User: The target is a DUF732 domain-containing protein from Mycolicibacterium.
Target sequence: MAALLVGAGGVVAAAPANAGKDDDEFIELLDIEGVPYANETEVIRAGKQYCLDRSRPNANMGQVNNDVMTKMEWSISELQDFARSAMRTLC
Starting antibody Fv, with heavy (H:) and light (L:) chains each numbered sequentially: VH: EVKLVESGGGLVKPGGSLKLSCAASGFTVDEYYMSWVRQTADKRLEWVASINASGRTSYSGSVKGRFTISRDIARNILYLQMSSLRSEDTAMYYCARLDLDLKGLDYWGQGTLVTVSA VL: DVVVTQTPLSLPVSLGDQASISCRSSQSLRRSKRKNHLEWYLQKPGQSPKLLIYKVSNRASGVPDRFSGSGSGTDFTLKISRVEAEDLGVYYCFQVHNGIFTFGGGTKLEIK

In silico complex, binder last:
Amino acid sequence: MAALLVGAGGVVAAAPANAGKDDDEFIELLDIEGVPYANETEVIRAGKQYCLDRSRPNANMGQVNNDVMTKMEWSISELQDFARSAMRTLC
Amino acid sequence: EVKLVESGGGLVKPGGSLKLSCAASGFTVDEYYMSWVRQTADKRLEWVASINASGRTSYSGSVKGRFTISRDIARNILYLQMSSLRSEDTAMYYCARLDLDLKGLDYWGQGTLVTVSA
Amino acid sequence: DVVVTQTPLSLPVSLGDQASISCRSSQSLRRSKRKNHLEWYLQKPGQSPKLLIYKVSNRASGVPDRFSGSGSGTDFTLKISRVEAEDLGVYYCFQVHNGIFTFGGGTKLEIK
């Protein structure tokens, strides 16, 4: 989730200046960790969705994690590596 | 402050076994992606094995099935159990830490020599 | 599987010369073409390798600005604008693809 910055006299939407850079960093970490993914677009979307799901009030992280593991066909350790990479970059 | 010290190298016959240790200080071994990298006499570097923060391991094809990377978090030690050793496993074995922010092996030990000879 | 080819294998220079070292990786069919995961390491005589450049072009802490990295896709270059005695040793490029770590064969920078 992009940060929302409030400027003087108004609301300024969070600049996307780091959006592509954060995506690149995320993929770089996944590649280093060896987390398998079919394509970059899909896994970036999954990472951003993970950050959104995690930030919801009353988030059920057990369910969020199981849904990601099922969709991506990951083991628990691959999920852990994915989540850590998302937290360091996209979240 | 970060320091990596390898030990356990020596002379061993083909088919033998050896267990290397890497004592870490200045960080804990489960905070980082930890690797073993070896250097042969011709100065080539070859990645051997890694274990990441989650405990997930990976191995180069040349050692898979013969070597096992592991760690003792309480003692802050990384291990490499080597079995079925061959002459081509002769090398200086380095322990190295990968920093996920820098994306590089930022600290290396001084190495421990393994010689596999009849 | 990724193969990393480094050239030249030996690079004799005079102090103060420019030096250029090339690293070419084979293309993985399953790999993004994004520019990442290329590092350069220097191993001085009698020492362990040390990180010199990360993410293609970023100098590690304490690395002088005479070192620069560049490249994209499969072709990468390390340049040293004015070689000093402390720069002598063996240089390695390094890549990660799908959790597999691959070093180049090394380039020995040595005095003519």

Reply: Every structure here, and every gain, loss or tie, is a computational estimate rather than a measurement.

User: Would the H:Ser54Asn variant bind the target weaker than the starting design, or stronger?

Reply: Probably neither; the prediction is roughly equal. In CDR-H2, asparagine keeps serine's hydrogen bonds to target Asp81 and Arg84, and its added contact with Gln80 brings no evident benefit.

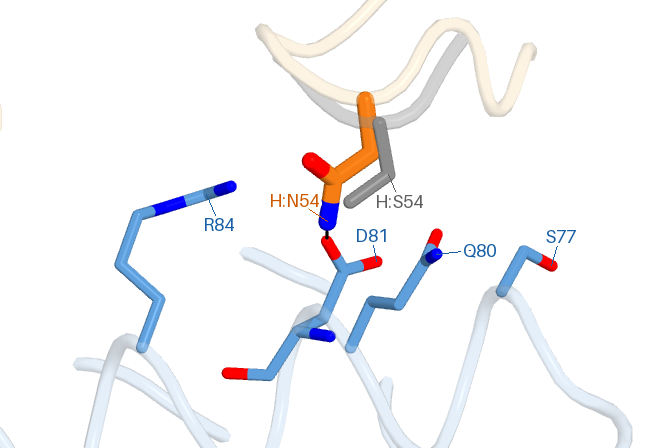
H:Ser54Asn near target Gln80, Asp81 and Arg84, with the old side chain gray, the new orange and the target blue. Dashes in these pictures mark polar contacts in a single prediction; the text counts only contacts that most of the models share.

User: I'd welcome your opinion on whether H:Arg56His pushes affinity up or down.

Reply: Down, by prediction. This CDR-H2 arginine pairs with target Asp81, hydrogen-bonds to the Glu33 backbone and rests against Ser77 and Glu78. The histidine variant has no reliable pose, but lost reach and charge are plausible causes.

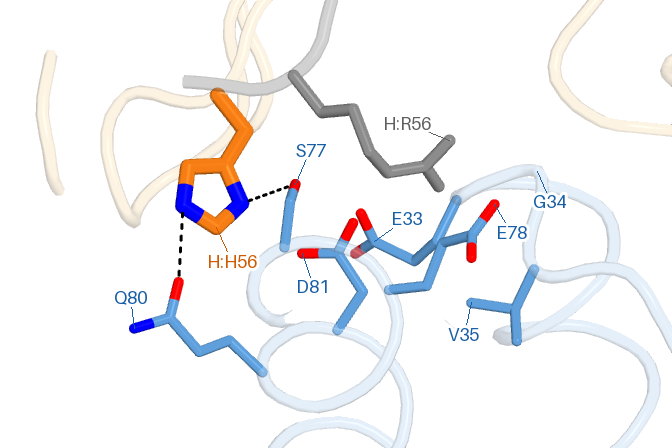
H:Arg56His near target Glu33, Ser77, Glu78 and Asp81.

User: What's the binding verdict on L:Arg34Asn?

Reply: Indifferent: no real change is predicted. CDR-L1 gives up salt bridges to target Asp24 and Glu40, and asparagine only grazes Asp24. H:Leu98 also leaves Ile32, but new contacts from L:Lys35 to Asp24 and L:Gly99 to the Ile32 backbone may compensate.

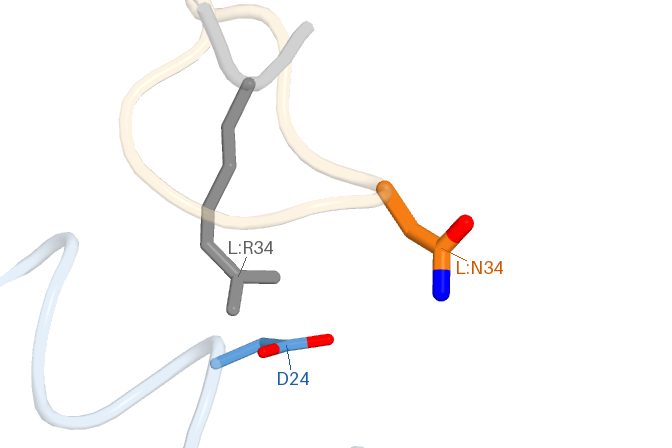
L:Arg34Asn near target Asp24, with the old binder laid onto the new pose.

User: Does H:Tyr33Asp weaken or strengthen binding?

Reply: It is predicted to strengthen it, and becomes the running best. The CDR-H1 tyrosine lies against target Ile32 and Glu33 and hydrogen-bonds to the Ile32 backbone. Aspartate instead forms a salt bridge with Arg84, which H:Ser54 releases, while H:Asn52 gains contacts with Glu33 and Asp81. These gains apparently outweigh the like charge of nearby Glu33.

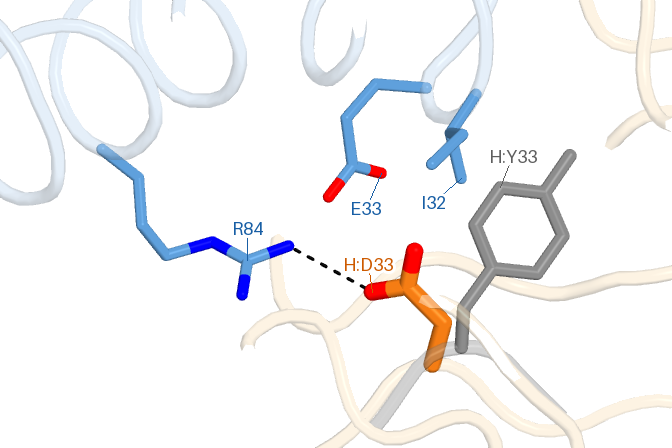
H:Tyr33Asp near target Ile32, Glu33 and Arg84.

User: Would H:Ser54Asp bind weaker than the running best, or stronger?

Reply: Much weaker, the model suggests. Serine hydrogen-bonds to target Asp81, which a carboxylate would probably repel. That remains an inference, since the variant's pose is uncertain.

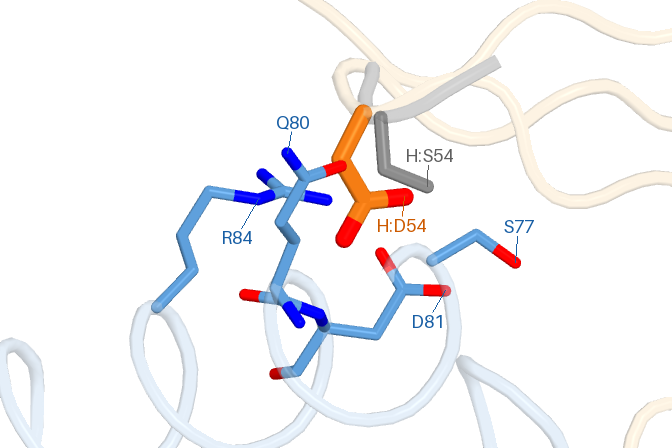
H:Ser54Asp laid onto the earlier pose, near target Asp81 and Arg84.

User: Does H:Leu100Phe push affinity up or down?

Reply: Sharply down, as computed. This CDR-H3 leucine nestles against target Leu29, Glu33 and Arg88; phenylalanine keeps only Arg88. Although H:Leu102 picks up Leu29, H:Asn52 loses its recent gains and H:Lys103 its bridge to Glu25. The ring seems to fit poorly.

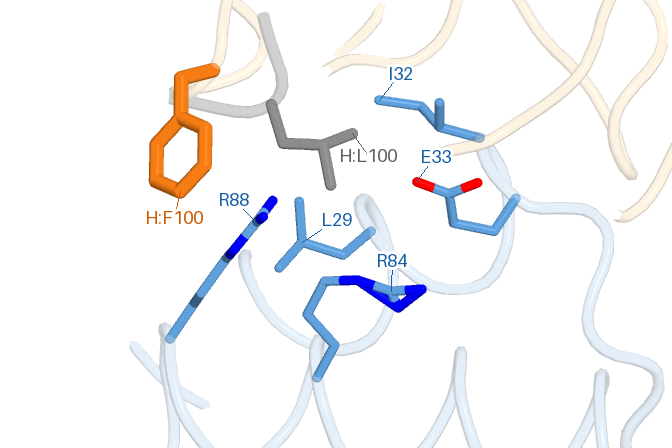
H:Leu100Phe near target Leu29, Glu33 and Arg88.

User: What's the verdict on H:Lys103Arg?

Reply: Favorable: stronger predicted binding, so it is carried forward. In CDR-H3, both side chains lie along target Leu29 and Ile32. Lysine bridges only to Glu25 in the running best, whereas arginine's broad guanidinium engages both Glu25 and Glu28, which likely explains the gain.

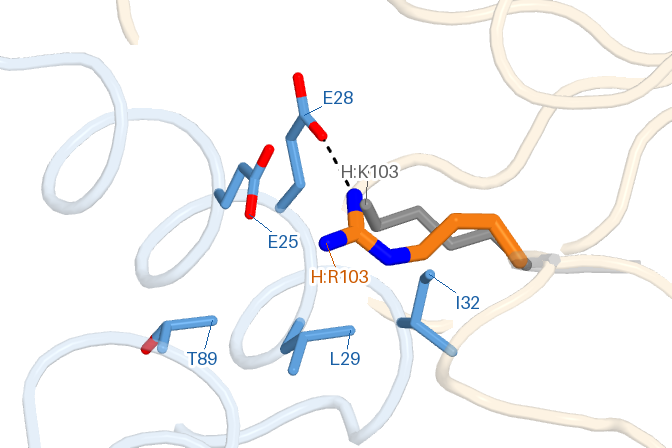
H:Lys103Arg near target Glu25, Glu28, Leu29 and Ile32.

User: Does H:Asp101Ile weaken or strengthen binding?

Reply: It weakens predicted binding greatly. The CDR-H3 aspartate forms a salt bridge with target Arg88, which isoleucine merely brushes. The H:Asp33 bridge to Arg84 and the H:Leu98 contact with Ile32 also go, suggesting that this charge pair steadies its surroundings.

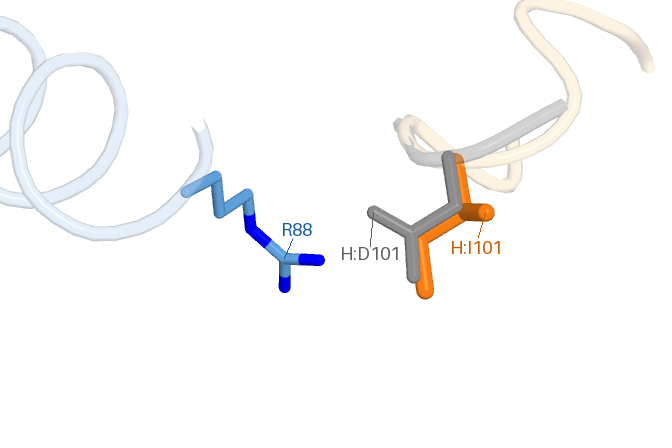
H:Asp101Ile near target Arg88.

User: Would H:Leu100Thr bind weaker or stronger?

Reply: Far weaker, according to the prediction. Smaller and more polar, threonine loses leucine's packing on target Leu29 and Glu33 and scarcely reaches Arg88. It probably leaves the space underfilled.

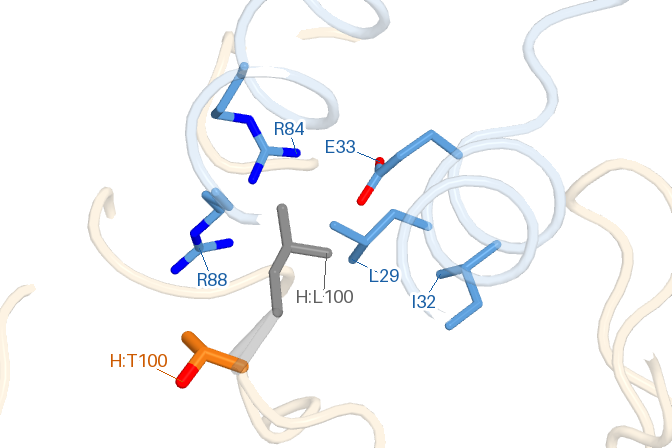
H:Leu100Thr near target Leu29, Glu33 and Arg88.

User: I'd welcome your opinion on whether H:Asn52Asp moves affinity up or down.

Reply: Steeply down, in the model. This CDR-H2 asparagine hydrogen-bonds to target Glu33 and Asp81. No dependable pose emerges, but aspartate would replace a hydrogen-bond donor with a negative charge between two acids.

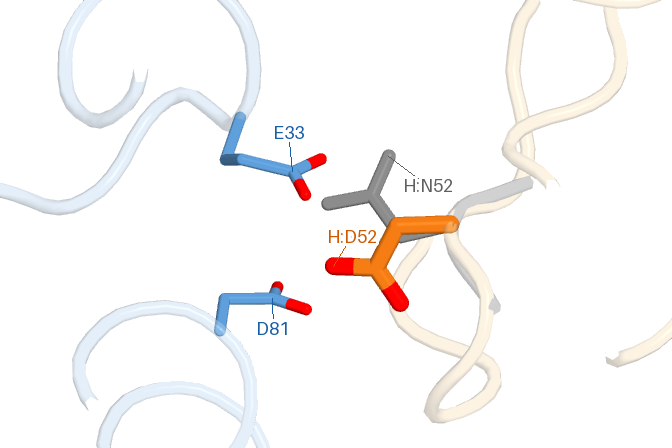
H:Asn52Asp laid onto the earlier pose, near target Glu33 and Asp81.

User: What's the binding verdict on H:Leu100Arg?

Reply: Unfavorable: much weaker predicted binding. Leucine's packing gives way to a backbone hydrogen bond with target Arg88, and H:Asp33 loses Arg84. All three replacements forfeit this position's contacts with Leu29 and Glu33, so leucine's particular size and nonpolar shape appear to matter.

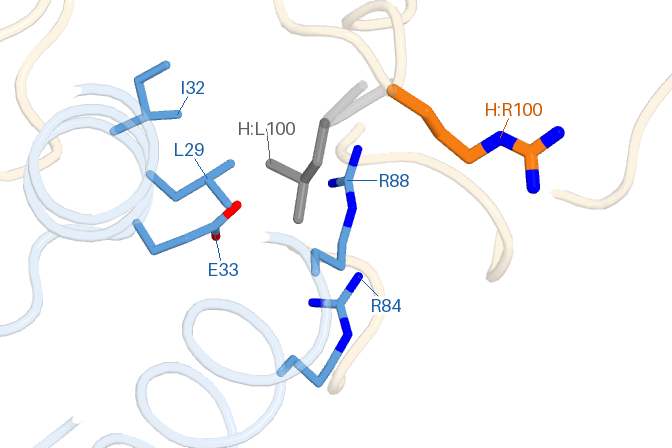
H:Leu100Arg near target Leu29, Glu33, Arg84 and Arg88.

User: Does H:Leu98Ile weaken or strengthen binding?

Reply: Neither; predicted binding is steady. Isoleucine largely withdraws from target Ile32, which this CDR-H3 leucine touches, but H:Leu100 gains contact with Ile32 and Arg84, perhaps making up the difference.

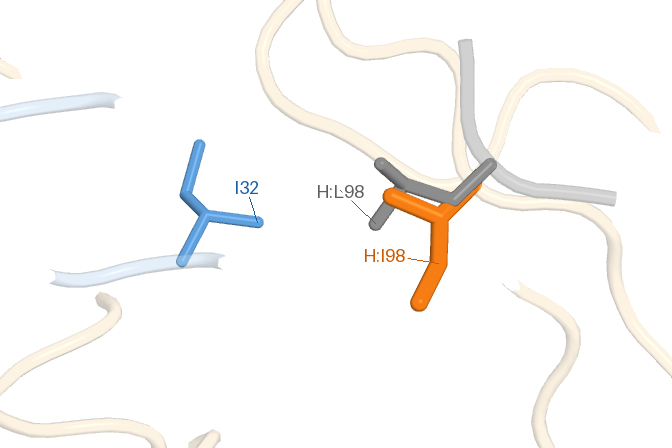
H:Leu98Ile near target Ile32.

User: Would L:Asn98His bind weaker than the running best, or stronger?

Reply: Roughly equal, by prediction. The CDR-L3 asparagine only skims target Asp31 and Gly34. Histidine adds a hydrogen bond to Asp31, yet that contact brings no clear advantage.

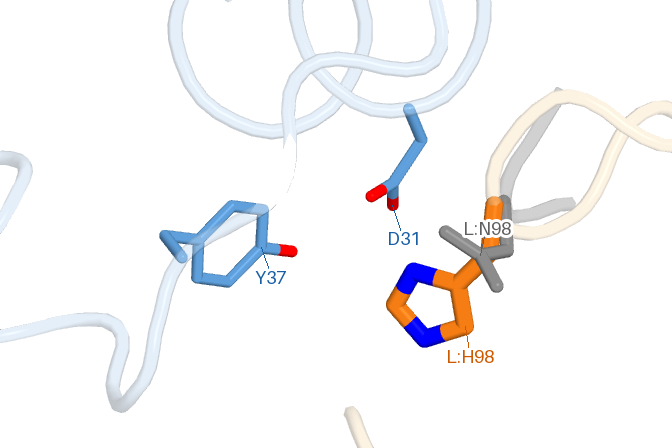
L:Asn98His near target Asp31 and Tyr37.

User: Does L:Arg31Lys push affinity up or down?

Reply: Neither direction, the model indicates. This CDR-L1 arginine bridges to target Asp31 and hydrogen-bonds to Tyr37, while lysine holds no lasting contact. The contacts don't explain why that loss costs so little.

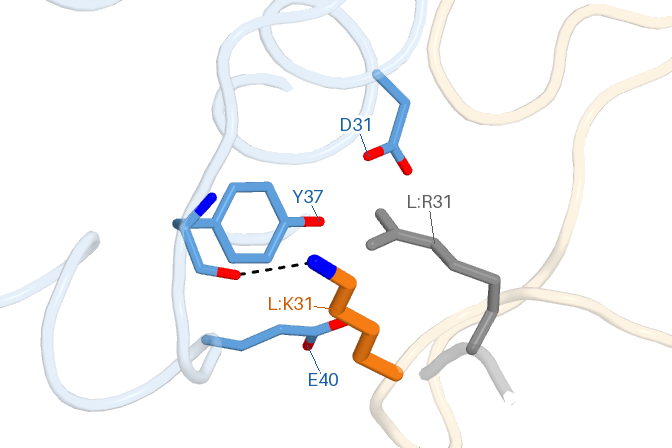
L:Arg31Lys near target Asp31 and Tyr37.

User: What's the verdict on H:Ser54Ala?

Reply: Unfavorable: weaker predicted binding. Without the hydroxyl, the hydrogen bond to target Asp81 disappears, along with packing on Ser77; H:Asn52 and H:Leu98 lose contacts too. Taken with the asparagine and aspartate variants, this suggests the position needs a neutral hydrogen-bond donor.

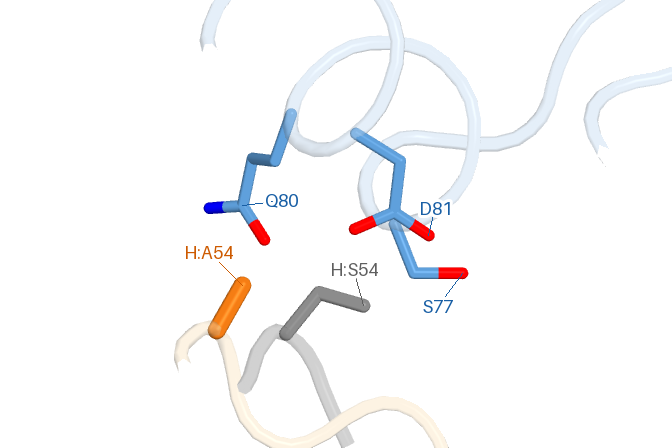
H:Ser54Ala near target Ser77, Gln80 and Asp81.

User: Does H:Ser58His weaken or strengthen binding?

Reply: It strengthens computed binding and joins the running best. The CDR-H2 serine has no persistent target contact. The longer histidine reaches the backbone of target Glu33, apparently adding a hydrogen bond without sacrificing others.

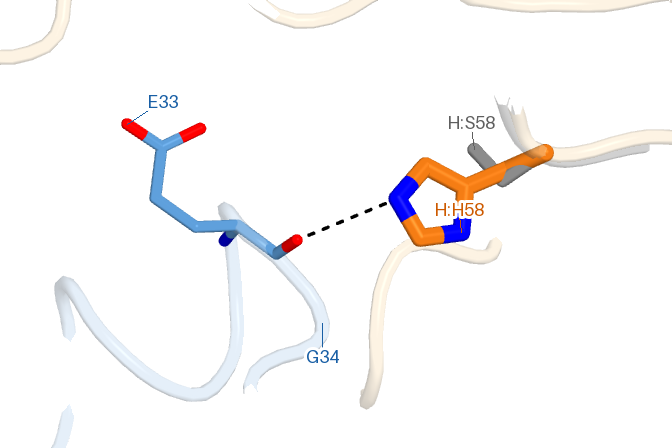
H:Ser58His near target Glu33 and Gly34.

User: Would L:Lys35Arg bind weaker or stronger?

Reply: Probably neither; they are modelled as about equal. The CDR-L1 lysine hardly meets target Glu28. Arginine bridges to Glu40, and L:Arg30 gains a hydrogen bond to Tyr37. Exposed polar contacts compete with water, which may limit their value.

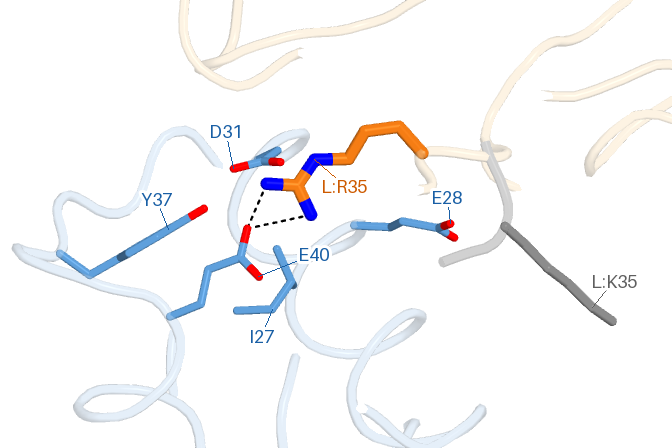
L:Lys35Arg near target Glu28 and Glu40, with the old binder laid onto the new pose.

User: I'd welcome your opinion on whether L:Asn36Arg pushes affinity up or down.

Reply: Up, by prediction, so it is kept. The CDR-L1 asparagine makes only glancing contact with target Glu28. Arginine lies against it and bridges to both Glu28 and Asp31, a likely source of the gain. H:Leu100 also picks up Ile32 as L:His37 lets go of it.

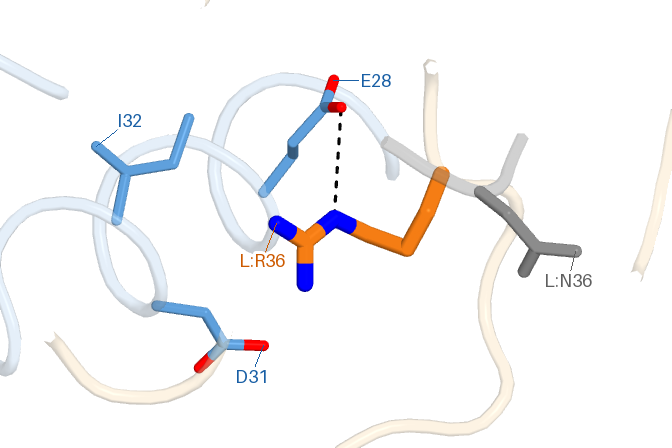
L:Asn36Arg near target Glu28, Asp31 and Ile32.

User: Which design is best overall?

Reply: The one carrying H:Tyr33Asp/H:Ser58His/H:Lys103Arg/L:Asn36Arg. It is predicted to bind far better than the start, with a confidently modelled interface, although the hydrogen bond from H:His58 is not evident in this last structure.
Its sequence: VH: EVKLVESGGGLVKPGGSLKLSCAASGFTVDEYDMSWVRQTADKRLEWVASINASGRTHYSGSVKGRFTISRDIARNILYLQMSSLRSEDTAMYYCARLDLDLRGLDYWGQGTLVTVSA VL: DVVVTQTPLSLPVSLGDQASISCRSSQSLRRSKRKRHLEWYLQKPGQSPKLLIYKVSNRASGVPDRFSGSGSGTDFTLKISRVEAEDLGVYYCFQVHNGIFTFGGGTKLEIK

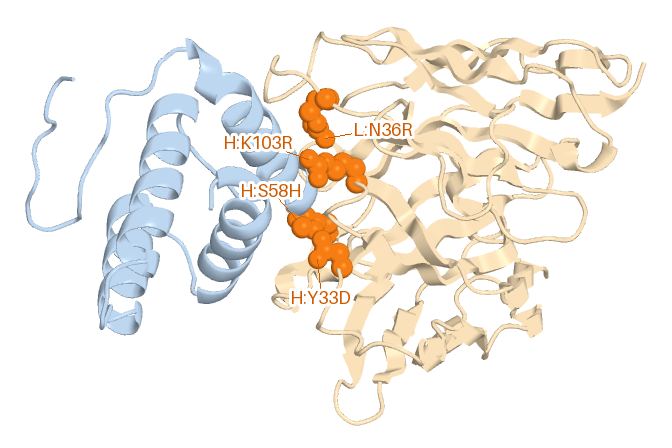
The final complex, with the target pale blue, the binder pale orange and side chains that differ from the start as orange spheres.

User: What does this target want from a binder?

Reply: The predictions favor matching charges around a small nonpolar patch on its helices. Arginines at H:103 and L:36 each span neighboring acids among target Glu25, Glu28 and Asp31, while aspartates at H:33 and H:101 meet Arg84 and Arg88. Leucine at H:100 covers Leu29 and Ile32.

Around target Glu33 and Asp81, the predictions favor hydrogen-bond donors: asparagine at H:52, serine or asparagine at H:54, arginine at H:56 and histidine at H:58. They argue against acids at H:52 or H:54, removing the donor at H:54, losing the charge at H:56 or H:101, and aromatic, small polar or basic replacements at H:100.

The swaps tried at H:98, L:31, L:34, L:35 and L:98 leave predicted binding about level, so a salt bridge or hydrogen bond gained or lost does not by itself decide the outcome.